# Design review: a nanobody against a Hypocreales EthD domain

The starting design is a 122-residue nanobody (VHH) set against a mostly helical face of an EthD domain-containing protein from Hypocreales. All structures and all gains or losses in binding come from computation, and none was checked by experiment.

Target sequence: MSYVVTVLYPHREGATFDHKYYLDKHMPLVDRHWKPAGLQKWEIVDFDFSADGKAPQFSVAAVLTWKDEESSKAALAGPGGAEIVGDIVKFSSEQPIIIAGRLAATG

Starting nanobody: QVQLQESGGGLVQAGGSLRLSCAVSGSISSILLTGWYRQAPGKQREFVASIFSGGSTVYRDSVKGRFTISRDNAKNTVYLQMNSLKPEDTAVYYCNALALAYSPGDGGGNYWGQGTQVTVSS

Folding the sequences together gives this model.
């Protein structure tokens, strides 16, 4: 059963996110370690709208689709996990929120 | 920003048991997982077991069924219960934590203890 890990970077006054580094350096690092370990795809969302008229609560999301829950957790526990998590300070001033669950449906 | 202190290593005969402890302090709320690696002389460090902050566990295949990782949240301590020990389990065991980094230069969020020797005699 596919397992989806969503990484949300908070939007706060003064927060920074280096989109160029993220796409040019960080995501290739993710590919190198995690595609062989069962990561099937990743999708990046740049939020620019909130229905309440305020700034979105998050600036960026990474949506990571894994083969299964076991693969996703083993990959984070492996040596690639430390390298990838440690790279976050190079592109984000904010500590992300990470939530995950099974892929329940598609349309 | 995270400090790890291991204890519980020692000498034990094959078939015996040991329990390793890793006391965790510092920026604990940022920790994603805590676990154990080991390194025998002349070999590369290898993964043993990890526990996520939410309680899920991951084990190296060769230790599944013999080793159990657990966490006491009141004491901020992670344990590795090692049963049915074999001479090939002889190694220095290192506690490891992976945390989200809070500040520049904190080592990328990957923290290590000093290690504790486990020796299994035949």
């Amino acid at each position: 059963m596919s397992y989806v890990v969503t990484v949300l970077y908070p939007h706060r006054e003064g927060a920074t996110f280096d989109h160029k580094y993220y796409l040019d350096k960080h995501m290739p690092l993710v590919d190198r370690h995690w595609k062989p370990a069962g990561l099937q795809k990743w999708e990046i969302v740049d939020f620019d709208f909130s229905a309440d008229g305020k700034a979105p609560q998050f600036s960026v999301a990474a949506v990571l689709t894994w083969k299964d829950e076991e693969s996703s957790k083993a990959a984070l526990a492996g040596p690639g996990g430390a390298e990838i998590v440690g790279d976050i300070v190079k592109f984000s001033s904010e500590q992300p929120i990470i939530i995950a669950g099974r892929l329940a449906a598609t349309g | 920003q995270v400090q790890l202190q291991e204890s519980g290593g020692g000498l034990v005969q094959a078939g015996g048991s040991l329990r390793l402890s890793c006391a965790v302090s510092g920026s604990i709320s940022s920790i994603l997982l805590t676990g154990w690696y080991r390194q025998a002389p002349g070999k590369q460090r290898e993964f043993v077991a990890s526990i996520f902050s939410g309680g899920s566990t991951v084990y190296r295949d060769s230790v599944k069924g013999r080793f159990t990782i657990s966490r006491d949240n009141a004491k901020n301590t992670v344990y590795l219960q090692m049963n049915s020990l074999k001479p090939e389990d002889t190694a220095v065991y290192y506690c490891n934590a992976l945390a989200l980094a809070y500040s520049p230069g904190d080592g990328g969020g990957n923290y290590w203890g000093q290690g504790t020797q486990v020796t299994v005699s035949s």

Numbering runs sequentially along each chain and follows no antibody scheme. The nanobody's Leu33 (CDR1), Phe47 (framework) and Phe52, Ser56 and Val58 (CDR2) cover target residues Lys73, Ala74, Leu76 and Ala77, and framework Tyr37 hydrogen-bonds to the Ala77 backbone. Its Leu32, Leu98 and Asn110 meet the target's Ala82 and Val85 patch, while Leu100 and Tyr102 in CDR3 reach the target loop carrying Gln95 and Pro96.

Each trial mutates the parent, the best design so far, and is compared with it.

## Trial 1: G109T

Gly109 in CDR3 has no steady contact with the target. With threonine there, the nanobody is expected to be a weaker binder, and the parent stays. The variant has no reliable pose, so contacts cannot explain the loss.

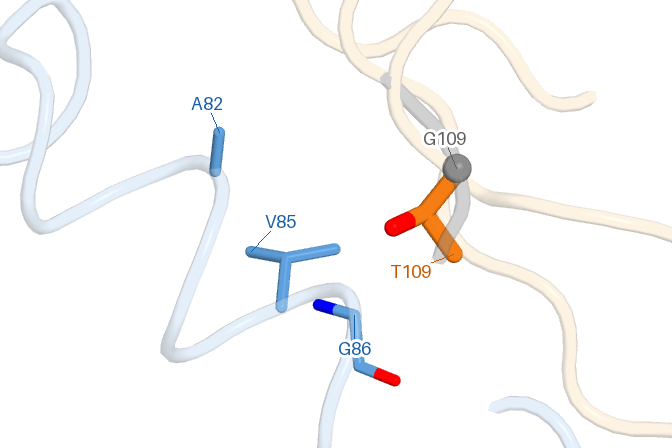
G109T laid onto the parent's pose near Ala82, Val85 and Gly86, with the old side chain gray, the new one orange and target residues blue. Throughout, dashed lines are the polar contacts of just the one model drawn; only those that persist from model to model count as bonds in the text.

## Trial 2: A101I

Ala101 in CDR3 grazes the target's Val89. Isoleucine is predicted to weaken binding and is dropped. Again the pose is uncertain; a branched side chain may suit this part of the loop poorly.

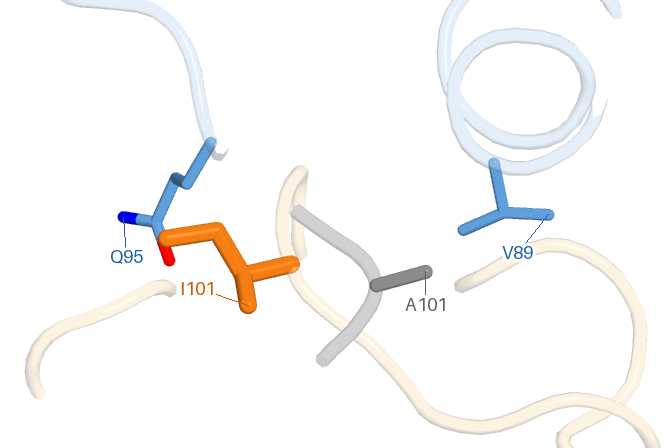
A101I laid onto the parent's pose, beside target Val89 and Gln95.

## Trial 3: S56F and A101P

Ser56 in CDR2 lies against the target's Lys73 and hydrogen-bonds to it, while Ala101 grazes Val89. Together, the mutations are expected to enhance affinity, and both enter the parent.

Phe56 gives up the hydrogen bond but spreads over target Glu70, Lys73 and Ala74. Pro101 only brushes Gln95, and the nanobody's Leu32 loses its hold on Val85. The ring may bury more surface and the proline may stiffen CDR3, but their contributions cannot be separated here.

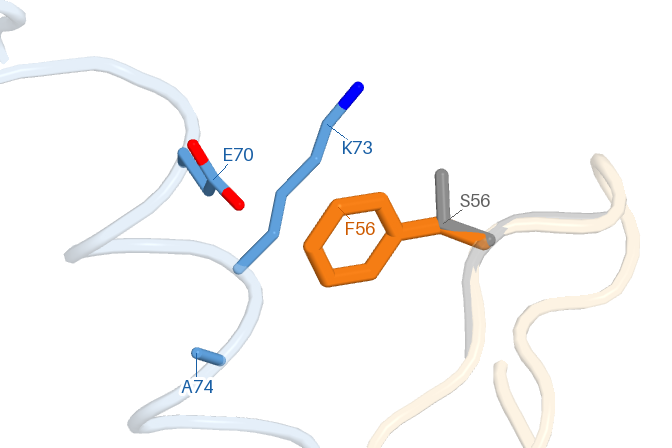
S56F with target Glu70, Lys73 and Ala74, the old binder laid onto the new pose.

## Trial 4: V58E

Val58 in CDR2 rests on the target's Ala74 and Ala77. Glutamate is predicted to destabilize the complex and is not kept. No dependable pose emerges, though covering two alanines with a charge is a plausible cost.

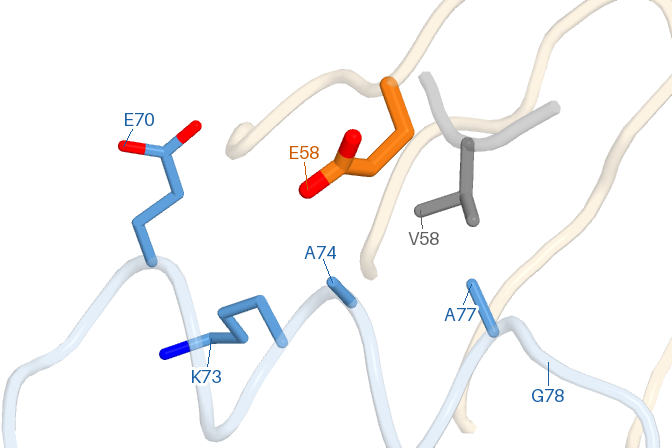
V58E near target Glu70, Lys73, Ala74, Ala77 and Gly78.

## Trial 5: G109T

Gly109 still lacks a steady contact in the parent, which now carries Phe56 and Pro101. This time threonine is predicted to strengthen binding greatly, and it is carried forward.

Thr109 settles against target Val85 and Gly86. Elsewhere, the nanobody's Ser30 and the Pro101 backbone gain hydrogen bonds to Gln95, and Phe56 reaches Glu69. Since the same mutation lost ground in trial 1, its benefit appears to depend on Phe56, Pro101 or both, perhaps because they position CDR3 so that the threonine can land.

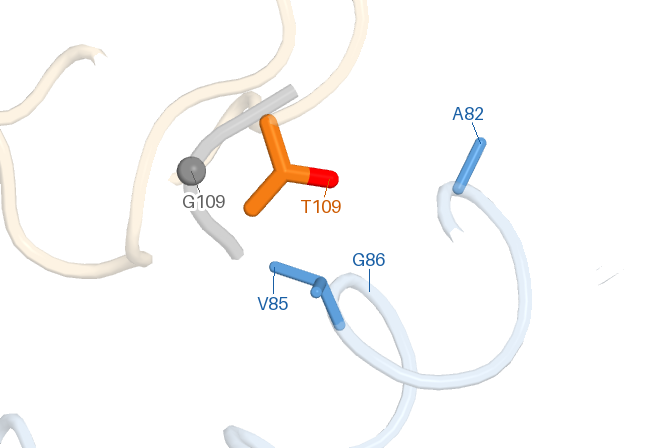
G109T beside target Ala82, Val85 and Gly86.

## Trial 6: L32P

Leu32 in CDR1 makes only light contact with target Leu76 and Val85. The proline variant is expected to be a much weaker binder and is discarded. Its placement is uncertain. Proline restricts the backbone and removes an amide hydrogen, so it may distort CDR1.

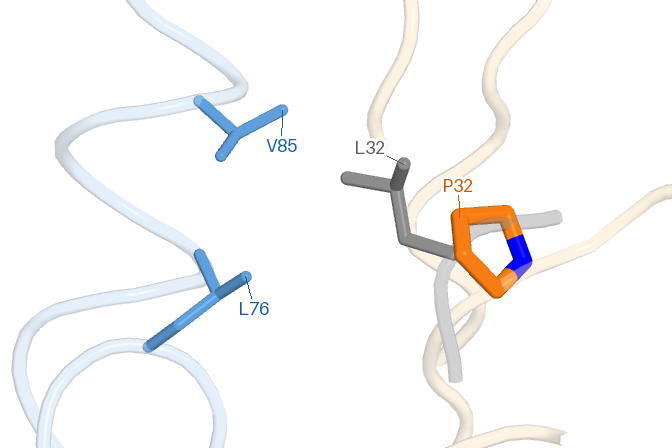
L32P near target Leu76 and Val85.

## Trial 7: Y102G

Tyr102 in CDR3 skims the target's Val89, Ser93 and Gln95. Replacing it with glycine is expected to reduce affinity, so tyrosine stays. Gly102 retains only a faint contact with Gln95, although the nanobody's Leu98 picks up Gly81. The ring's light contacts may add up, or glycine may leave the loop too flexible.

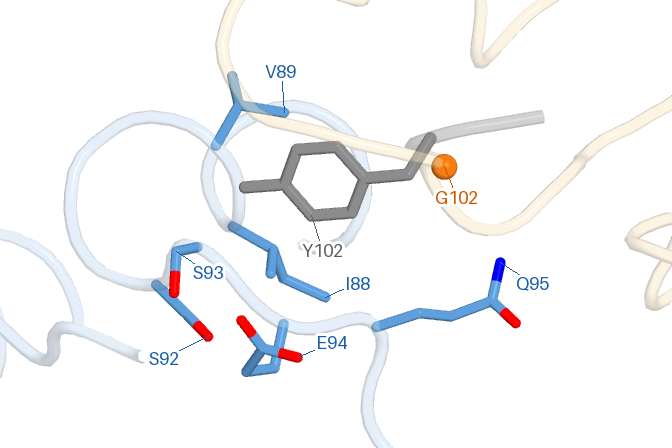
Y102G beside target Ile88, Val89 and the stretch from Ser92 to Gln95.

## Trial 8: T109I

Thr109 sits against target Val85 and Gly86. The isoleucine variant underperforms in silico by a wide margin and is set aside. Ile109 touches the same residues, so the contacts do not explain the drop. The site may need threonine's smaller size or its hydroxyl.

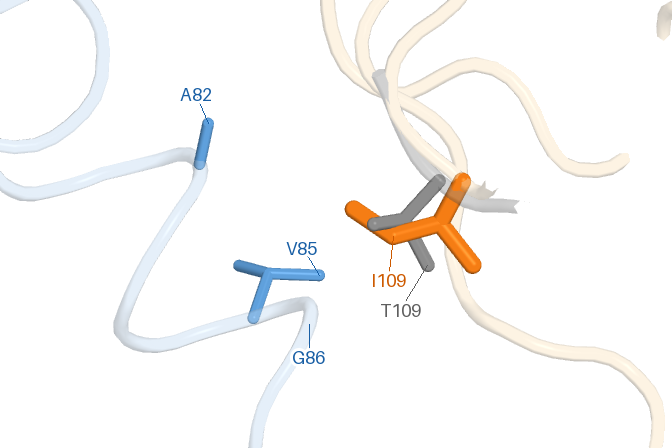
T109I beside target Ala82, Val85 and Gly86.

## Trial 9: L100Y

Leu100 in CDR3 lies on the target's Gln95 and Pro96. Tyrosine is predicted to destabilize the complex severely, leaving the parent unchanged.

Tyr100 keeps Gln95 but trades Pro96 for Ile98. The hydrogen bonds from the nanobody's Ser30 to Gln95 and from its Tyr37 to Ala77 both disappear, suggesting that the larger ring shifts the whole binder.

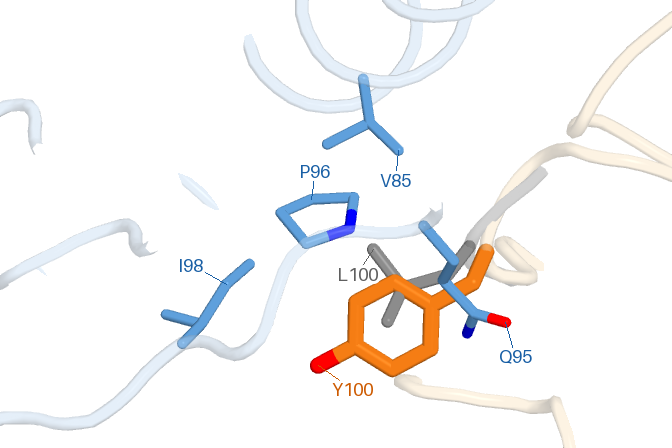
L100Y among target Val85, Gln95, Pro96 and Ile98.

## Trial 10: F56W and L100I

Phe56 covers target Glu69 and Lys73, and Leu100 covers Gln95 and Pro96. This pair of mutations is predicted to weaken binding, and neither is kept.

Trp56 meets the target's Tyr3, Lys73, Leu76 and Ala100. The nanobody's Ile100 keeps leucine's partners and adds a backbone hydrogen bond to Gln95, and Phe52 gains Ala77. However, Leu33 loses Leu76, and the Ser30 and Tyr37 hydrogen bonds break. The new contacts seem to cost the established fit, though either mutation could be responsible.

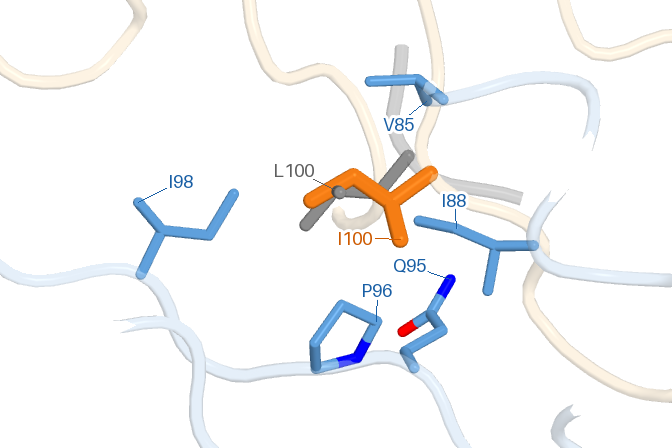
L100I among target Val85, Ile88, Gln95, Pro96 and Ile98.

## Trial 11: L32R and L100D

Leu32 grazes target Leu76 and Val85, while Leu100 rests on Gln95 and Pro96. The double mutation is expected to reduce affinity sharply, and both leucines remain. The variant cannot be placed with confidence. Each mutation brings a charge to largely nonpolar surface, and either could account for the loss.

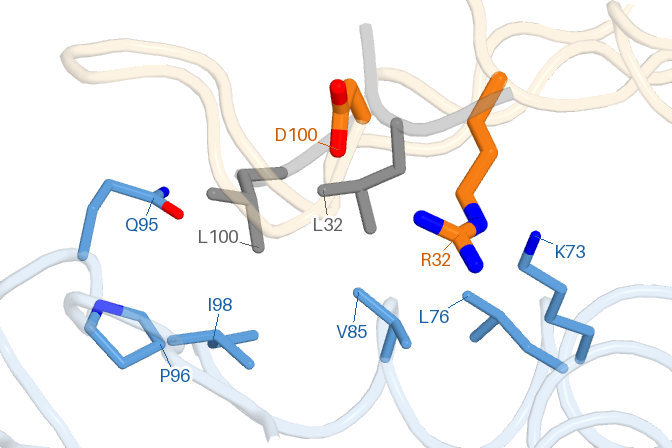
L32R and L100D with target Lys73, Leu76, Val85, Gln95, Pro96 and Ile98.

## Trial 12: F56Q

Phe56 lies across target Glu69 and Lys73. With glutamine, the design underperforms in silico, so the parent stands. Gln56 holds only Lys73, and the nanobody's Ser30 loses its bond to Gln95. A flat ring probably covers the aliphatic stems of these charged residues better than a flexible amide does.

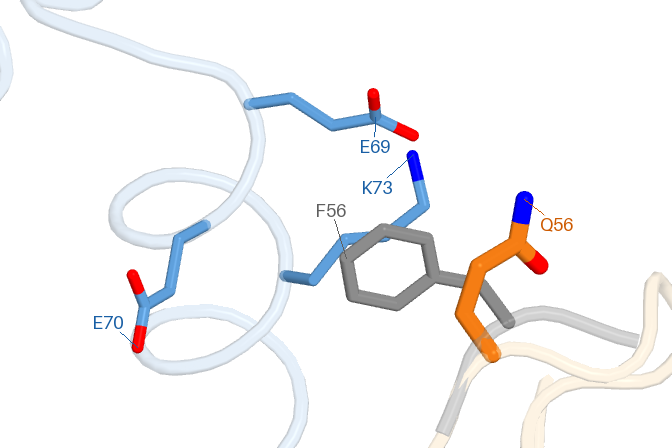
F56Q beside target Glu69, Glu70 and Lys73.

## Trial 13: V58L

Val58 now contacts the target's Lys73, Ala74 and Ala77. Leucine is predicted to stabilize the complex, and this variant becomes the parent.

Leu58 keeps Lys73 and Ala74, but both it and the nanobody's Phe47 are out of contact with Ala77. The contacts alone do not explain the gain. Taken with V58E, it suggests a nonpolar site that leucine fills more comfortably.

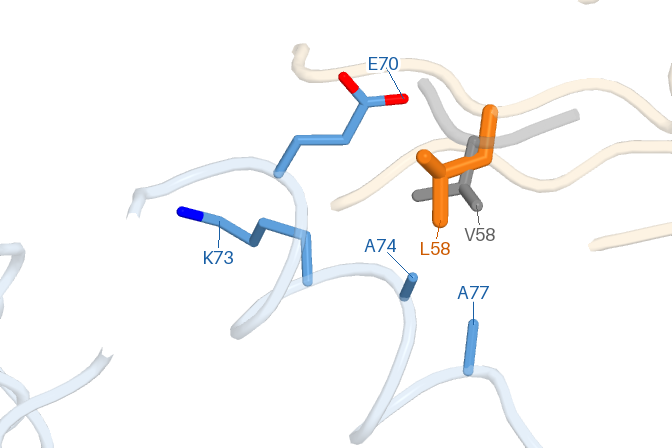
V58L near target Glu70, Lys73, Ala74 and Ala77.

## Trial 14: A99Y and Y102I

In CDR3, Ala99 just reaches target Val85 and Tyr102 just reaches Gln95. The double mutant is expected to be a weaker binder and is not adopted. Tyr99 still only grazes Val85, and Ile102 brushes Ser93 and Gln95. Neither gains a firm contact, and the loss cannot be assigned to one of them.

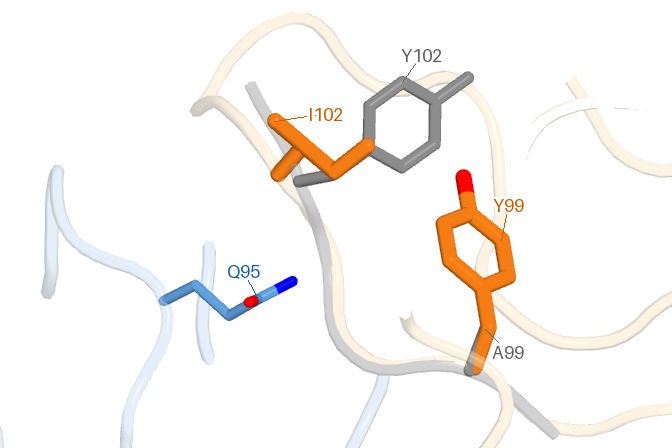
Y102I and A99Y, with target Gln95.

## Trial 15: T109E

Thr109 rests on target Val85 and Gly86. Glutamate is predicted to weaken binding substantially, so threonine is retained. Glu109 finds no steady contact, and the nanobody's Pro101 loses its contact with Ile88. A long, charged side chain probably cannot settle on this uncharged patch, loosening CDR3.

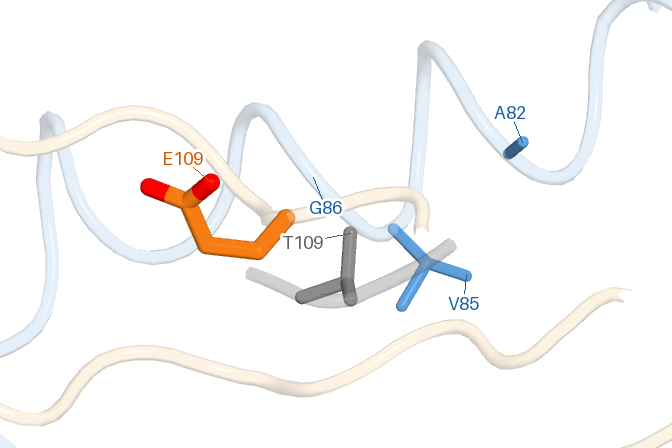
T109E near target Ala82, Val85 and Gly86.

## Trial 16: G54D

Gly54 in CDR2 makes no steady contact with the target. The aspartate variant outperforms the parent in silico and replaces it. Asp54 forms a salt bridge with target Lys73, while also sitting close to the like-charged Glu69. The attraction apparently outweighs the repulsion.

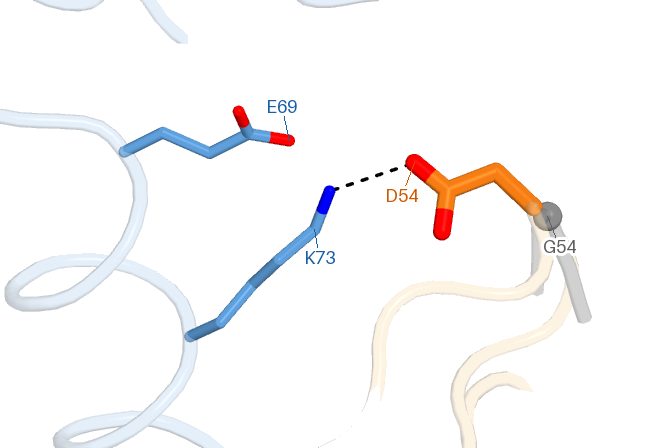
G54D with target Glu69 and Lys73.

## The final design

The best design overall carries G54D, S56F, V58L, A101P and G109T. It is expected to be a much stronger binder than the starting nanobody, and its interface is predicted with confidence.

Final nanobody: QVQLQESGGGLVQAGGSLRLSCAVSGSISSILLTGWYRQAPGKQREFVASIFSDGFTLYRDSVKGRFTISRDNAKNTVYLQMNSLKPEDTAVYYCNALALPYSPGDGGTNYWGQGTQVTVSS

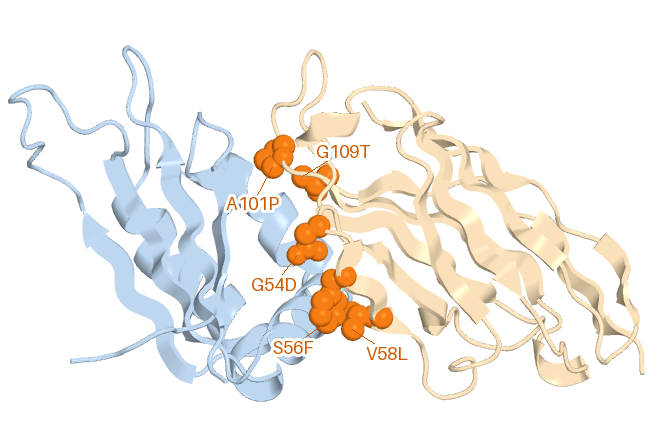
The final complex, with the target pale blue, the nanobody pale orange and side chains that differ from the start as orange spheres.

## What this target wants from a binder

Along the target's Glu69 to Ala77 helix, the predictions favor nonpolar cover with a well-placed charge. The binder's Leu32, Leu33, Phe52 and Leu58 supply the cover, Phe56 lies over Glu69, Glu70 and Lys73, and Asp54 pairs with Lys73. Tyr37 hydrogen-bonds to the Ala77 backbone.

From target Ala82 to Pro96, they favor a closely fitted CDR3. The binder's Leu98 and Asn110 meet Ala82, and small, uncharged Thr109 sits on Val85 and Gly86, a benefit seen only with Phe56 and Pro101 present. Leu100 covers Gln95 and Pro96, while Pro101 touches Ile88 and Val89 and bonds to Gln95 through its backbone.

The predictions argue against glutamate at binder positions 58 and 109, isoleucine at 109, tyrosine at 100, glutamine at 56 and charges at 32 and 100 together. They also favor leaving Leu32 and Tyr102 in place, since proline at the first and glycine at the second are costly even though the original contacts look light.